Student: The target is an OmpR/PhoB-type domain-containing protein from Bradyrhizobium.

Target sequence: MEFVNETKEALVARVGALEQRFVELRNSMRASAALPANWRLTPKERDLFLSLLANDTVTKEMAMLVLYGTEDRPDHSVAMFMSRIRSKTEPHSVKIETINRTGYRLVDRLVWTKTLKLDAVEH

Starting nanobody: QLQLVESGGGLVQAGGSMRLSCAASGTIINFLVGWHRQAPGKQRELVAKILDEYTGYDDSVKGRFTISRDNTKNTVYLQMNSLKVEDTAVYYCAAYDPSADGGTYWGQGTQVTVSS

Predicted starting complex, target first:
Amino acid sequence: MEFVNETKEALVARVGALEQRFVELRNSMRASAALPANWRLTPKERDLFLSLLANDTVTKEMAMLVLYGTEDRPDHSVAMFMSRIRSKTEPHSVKIETINRTGYRLVDRLVWTKTLKLDAVEH
Amino acid sequence: QLQLVESGGGLVQAGGSMRLSCAASGTIINFLVGWHRQAPGKQRELVAKILDEYTGYDDSVKGRFTISRDNTKNTVYLQMNSLKVEDTAVYYCAAYDPSADGGTYWGQGTQVTVSS
């Protein structure tokens, strides 16, 4: 079995992760919320923040898709966008947490979805 | 390997309309599809994207351009209305399958020239 390096359990997990990537991208595309104008988020920063509102976790790969989609020449890193968003939103009690080797999450996300009137997420 | 072919470009007068098509050699029903454009001397920019029924637009084209899809034809469209000289560019279709580890597939591009 040298030519088959993947167990059934590993294959099922990989299929599940890919399906979840589609769901998370769809959630990000459909998200709408009342983001305060005085946060002064740029369009890309807004899109990435909406993804954080709409999903439990936003991986680096998902963030790249949100920021750049099908673009082939990104000009800024995900970390730089997160830094810019943090700088603009931390004065308003927003906390974005980096999860080592996983991605990013919005602390108190469900509170923020109510506060900002997120209109996007479905089962 | 998926192939994308753009068509519908050409010369149009400012204020006019044009529809671009992106025909795929296979199903793109669950793909993230984007229309990009590159004007001379500028970086390529995303102008519209579609996934499932959900769409997104760059602010410079919002209200004037409409992206749509016909899954029975594996085709994505860009309807461009109220065209401006600054819309002059090569327009590219790109597709990404979020359920696979593949990269992005690109078409060859179609020239759109808007004259005043």

Tutor: Every structure and change in binding here comes from computation, not measurement.

Student: Numbering each chain sequentially, the first trial is G56R/A100S, in the binder's CDR2 and CDR3. What do the old residues touch, and how does it fare?

Tutor: The starting nanobody has no reliable placement on the target, so its contacts are unknown. The variant scores below it and cannot be placed with confidence either. The start remains the parent sequence, on which the next trial builds.

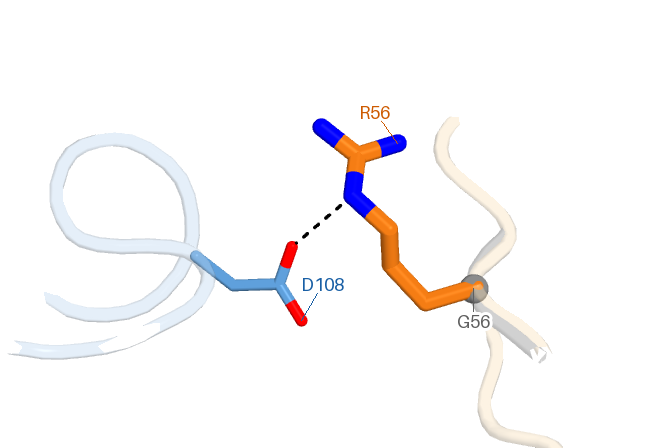
G56R near target D108, with the old binder overlaid on the new pose, the old side chain gray, the new one orange and target residues blue. Here and below, any dashes link polar atoms that lie close in one sampled model; a bond that most other predictions lack is treated as absent in the text.

Student: What about D97N/S99A, which removes a charge and a hydroxyl from CDR3?

Tutor: It scores below the parent sequence. Its placement is uncertain, so no contact explains why.

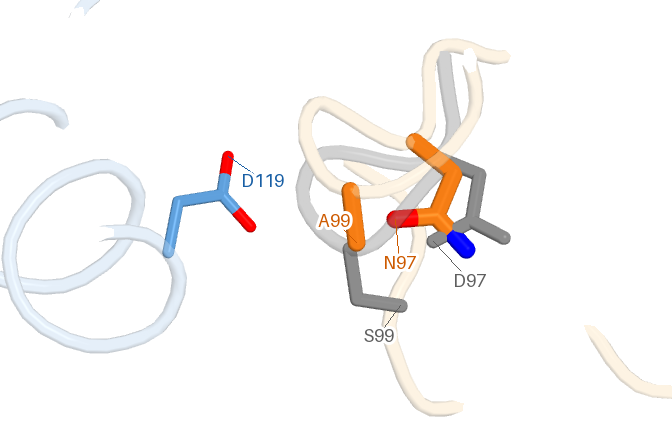
D97N/S99A in overlay, with target D119.

Student: L51K/S99A instead adds a positive charge to CDR2.

Tutor: That pair also scores below the parent sequence, with no dependable binding mode.

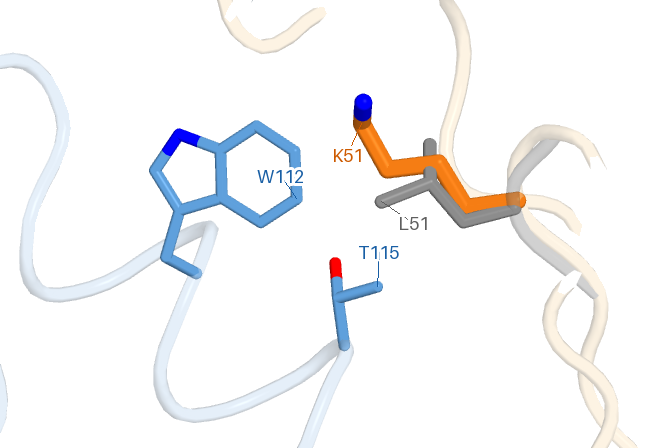
L51K in overlay, with target W112 and T115.

Student: D52N/Y54F makes CDR2 less polar while keeping similar shapes. What happens?

Tutor: The variant scores below the parent sequence, and where it sits is unresolved.

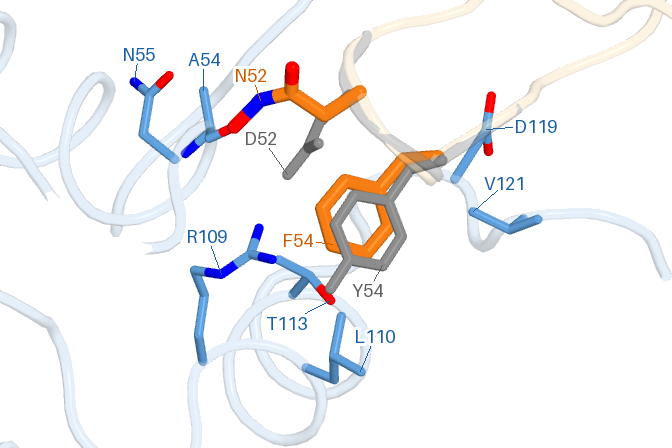
D52N/Y54F in overlay, with target residues including N55, R109 and L110.

Student: And Y54L/Y96A, removing an aromatic ring from both CDR2 and CDR3?

Tutor: It scores below the parent sequence. The modelled complex is too uncertain to say whether either ring matters.

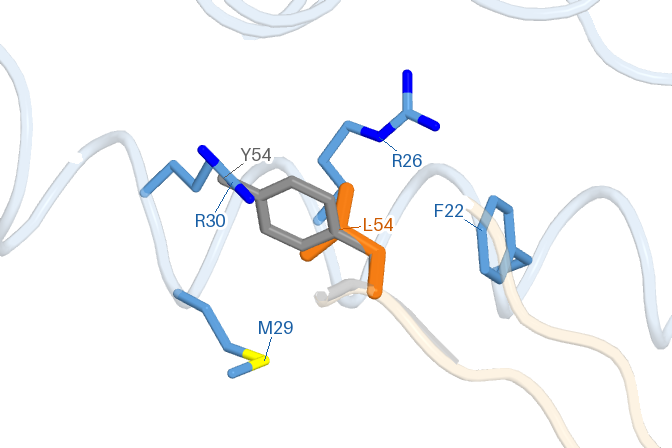
Y54L in overlay, with target F22, R26, M29 and R30.

Student: Y96I/G103A gives CDR3 a branched side chain and takes away a flexible glycine.

Tutor: Together they score below the parent sequence, leaving no trustworthy contacts to interpret.

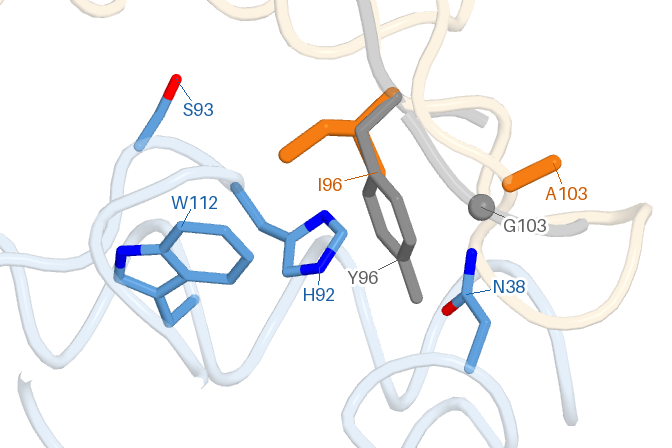
Y96I/G103A in overlay, with target N38, H92, S93 and W112.

Student: How about K49M/D101Y, trading a charged residue in each of those loops for a more hydrophobic one?

Tutor: This scores below the parent sequence too, and no clear site emerges.

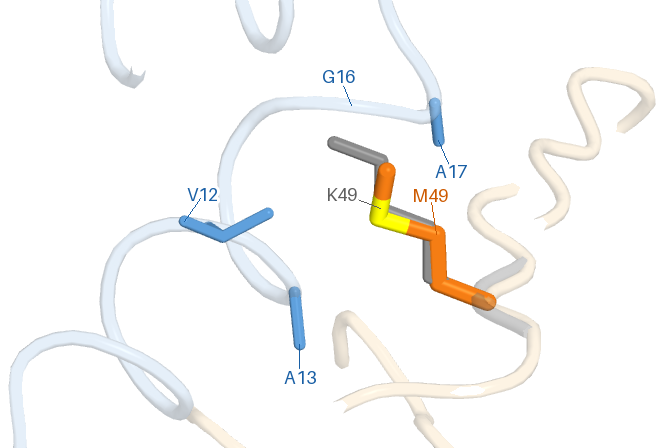
K49M in overlay, with target V12, A13, G16 and A17.

Student: L32I/S99G reshapes a CDR1 side chain and loosens the CDR3 backbone.

Tutor: With its placement still in doubt, it scores below the parent sequence.

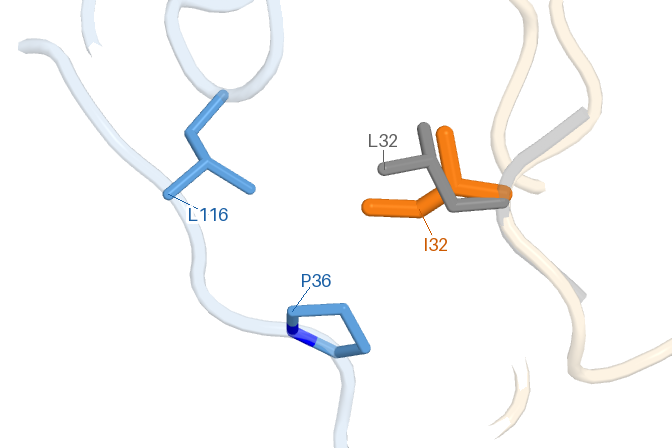
L32I in overlay, with target P36 and L116.

Student: What does Y96I/A100S do in CDR3?

Tutor: It scores below the parent sequence and finds no convincing orientation. The starting nanobody stays in place.

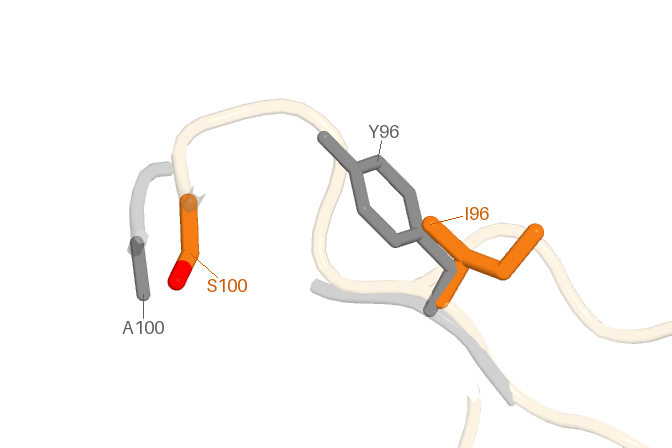
Y96I/A100S in overlay, with no target residue near enough to draw.

Student: And Y96F/A100S, which keeps the ring at 96 but drops its hydroxyl?

Tutor: This scores far above the parent sequence, and both substitutions are carried forward. There is now a credible pose, with binder F96 resting against target R21, L65 and T70, and binder S100 making a backbone hydrogen bond with target R21.

The previous trial differs only in having isoleucine at 96, so phenylalanine makes the difference between the two. A flat ring may fit against the target's leucine and the nonpolar stretch of its arginine, where a tyrosine hydroxyl could be costly to bury. Whether A100S is also needed is untested.

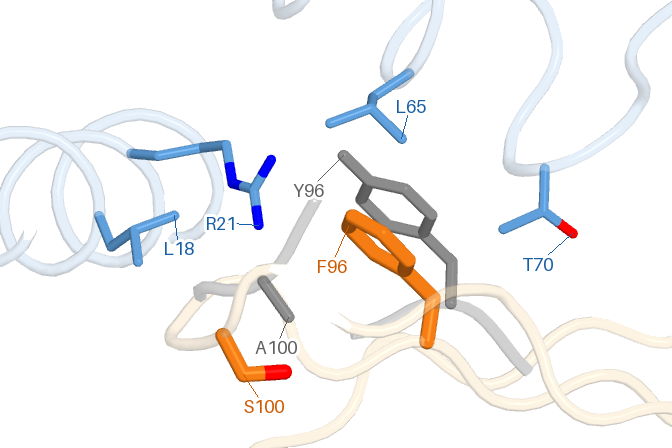
Y96F/A100S with target L18, R21, L65 and T70.

Student: Next is L51I/G56R. In the new parent sequence, L51 lies against target L25, R26 and M29, while G56 just grazes M29.

Tutor: It scores far below the parent sequence, and the pose becomes unreliable. Isoleucine branches closer to the backbone than leucine and may fit this helix poorly, but the trial does not separate the two substitutions.

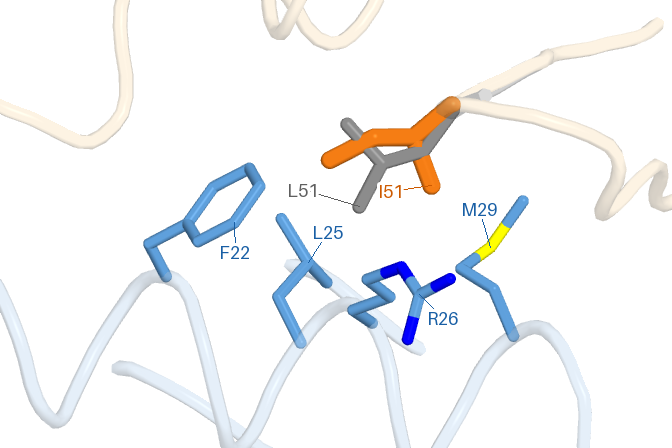
L51I laid onto the parent's pose, with target F22, L25, R26 and M29.

Student: L32Y/L51Q changes two binder leucines that both touch target L25. How does that go?

Tutor: The variant scores far below the parent sequence and has no clear placement. Tyrosine may crowd this hydrophobic patch, glutamine may be too polar for it, or both.

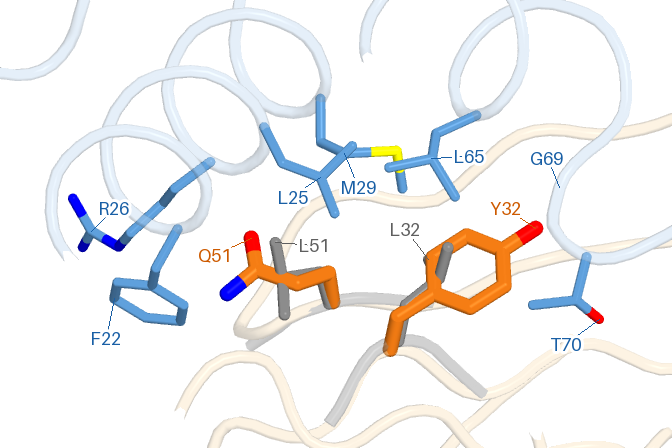
L32Y/L51Q laid onto the parent's pose, with target residues including L25, M29 and L65.

Student: Then Y54E/P98Q. Binder Y54 leans on target M29 and R30. Binder P98 sits against target F22 and L25 and has a backbone hydrogen bond with R21.

Tutor: It scores far below the parent sequence, with no dependable pose. Both rings provide packing surface, and proline also restrains CDR3, so flexible polar side chains are plausibly poor replacements, even with a target arginine near the new glutamate.

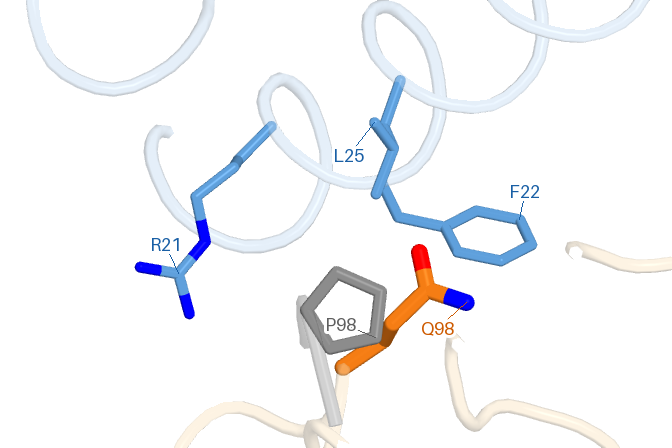
P98Q laid onto the parent's pose, with target R21, F22 and L25.

Student: What about I29S/F96E? Binder I29, in CDR1, has no consistent target contact, while F96 meets target R21, L65 and T70.

Tutor: That scores far below the parent sequence, and the binding mode is unresolved. Glutamate might pair with an arginine, but it probably cannot replace the ring's packing. I29S could also disturb the shape of CDR1.

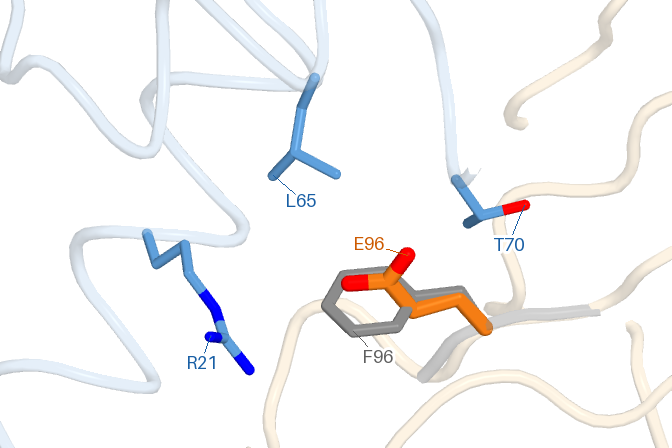
F96E laid onto the parent's pose, with target R21, L65 and T70.

Student: L51E/T104L replaces the leucine beside target L25, R26 and M29, and a CDR3 threonine that touches target T70.

Tutor: The pair scores far below the parent sequence and cannot be placed reliably. Burying a charge between target L25 and M29 is likely costly despite the nearby R26. Every replacement of binder L51 so far fares poorly, though always alongside another substitution.

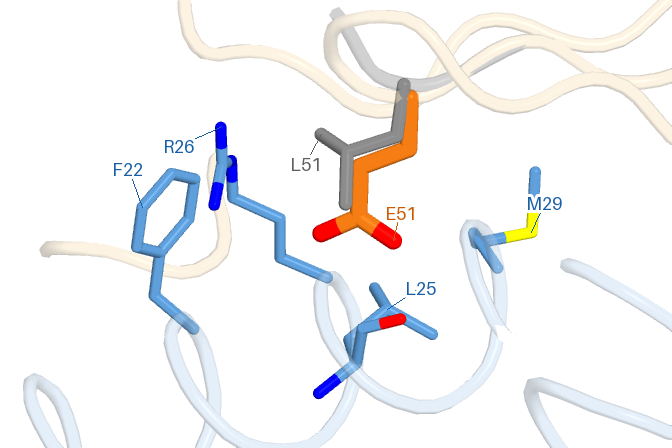
L51E laid onto the parent's pose, with target F22, L25, R26 and M29.

Student: And F96I/G103A? The ring contacts target R21, L65 and T70, and the glycine has no lasting target partner.

Tutor: It scores far below the parent sequence, and the pose turns uncertain. G103A may contribute, but the result agrees with the earlier comparison of isoleucine and phenylalanine: hydrophobicity alone seems insufficient at 96.

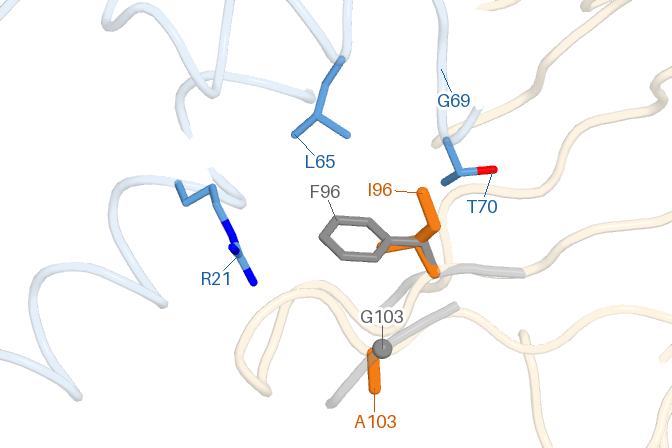
F96I/G103A laid onto the parent's pose, with target R21, L65, G69 and T70.

Student: Now G56R/S99A. Binder G56 only brushes target M29, and S99 is in similarly light contact with target L18, R21 and F22.

Tutor: This scores above the parent sequence, so both substitutions join Y96F/A100S. Binder R56 forms a salt bridge with target D47, lies against M29 and D47, and hydrogen bonds to the backbone of S28, M29 and A31. Binder A99 keeps the same glancing contacts as serine, while binder K49 gains a hydrogen bond to the backbone of target L65.

Arginine is long and offers several hydrogen-bond donors, which suits exposed carbonyls at a helix end beside an acidic residue. That makes R56 the likelier contributor, although it is never tested alone. G56R also appears in two variants that score below their parents, so any benefit probably depends on the rest of the interface, perhaps on having both L51 and F96.

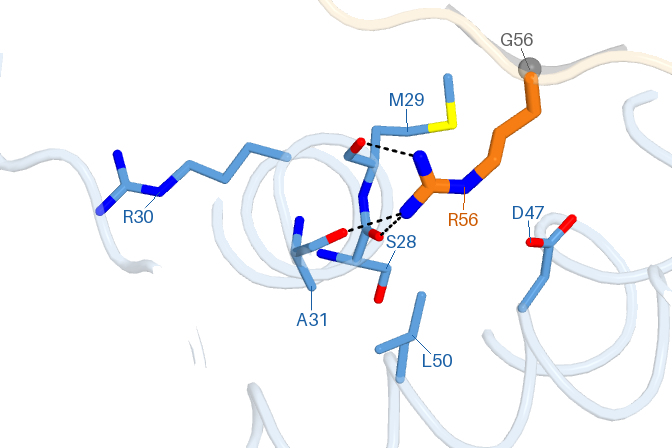
G56R with target S28, M29, R30, A31, D47 and L50.

Student: What of E53D/S100G? Binder E53, in CDR2, makes no persistent contact, and S100 has its backbone hydrogen bond with target R21.

Tutor: It scores far below the parent sequence, without a trustworthy pose. Glycine can still make backbone hydrogen bonds, so that contact alone does not explain the drop. Added flexibility may unsettle CDR3, and an effect of E53D cannot be excluded.

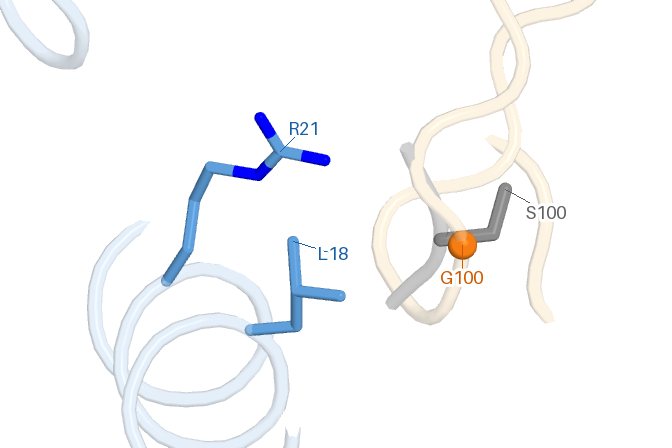
S100G laid onto the parent's pose, with target L18 and R21.

Student: N30Y/Y54L changes a CDR1 asparagine resting on target F22 and the tyrosine against target M29 and R30.

Tutor: The variant scores far below the parent sequence, although it keeps a credible pose. Binder Y30 still meets target F22, and L54 touches target R26, M29 and R30. Elsewhere, binder L32 gains contact with target G69 and T70, and binder R44 gains a salt bridge with target D72. However, target E71 loses its hydrogen bond with binder H36 and its salt bridge and packing with R44. The loop changes may shift the nanobody enough to disturb these framework contacts, though neither substitution can be singled out.

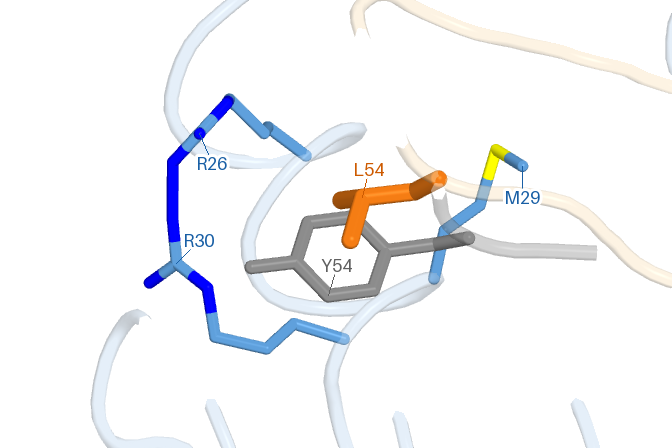
Y54L with target R26, M29 and R30.

Student: Which design is best overall?

Tutor: The one carrying G56R/Y96F/S99A/A100S. It scores far above the start, and its predicted interface is moderately confident.

Final sequence: QLQLVESGGGLVQAGGSMRLSCAASGTIINFLVGWHRQAPGKQRELVAKILDEYTRYDDSVKGRFTISRDNTKNTVYLQMNSLKVEDTAVYYCAAFDPASDGGTYWGQGTQVTVSS

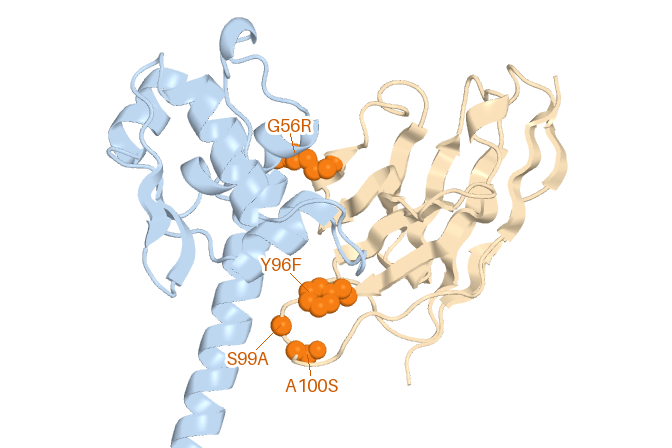
The whole final complex, with the target pale blue, the binder pale orange and side chains that differ from the start as orange spheres.

Student: So what does this target want from a binder?

Tutor: The predictions favor nonpolar packing along the target helix that runs through R21, F22, L25 and M29. On the binder, that means phenylalanine at 96, which also reaches target L65 and T70, proline at 98, leucines at 32 and 51, and tyrosine at 54. The evidence is most direct at 96, while the other preferences rest on paired substitutions.

Around that patch, they favor complementary polar groups: binder R56 reaching target D47 and the helix end, S100 beside target R21, and binder D52 and D101 pairing with target R26 and R14, respectively. The framework takes part too, with binder H36 and R44 holding target E71.

They disfavor charged or polar replacements in the nonpolar patch, isoleucine at 51 or 96, glycine at 100, and loop changes that pull the framework away from target E71.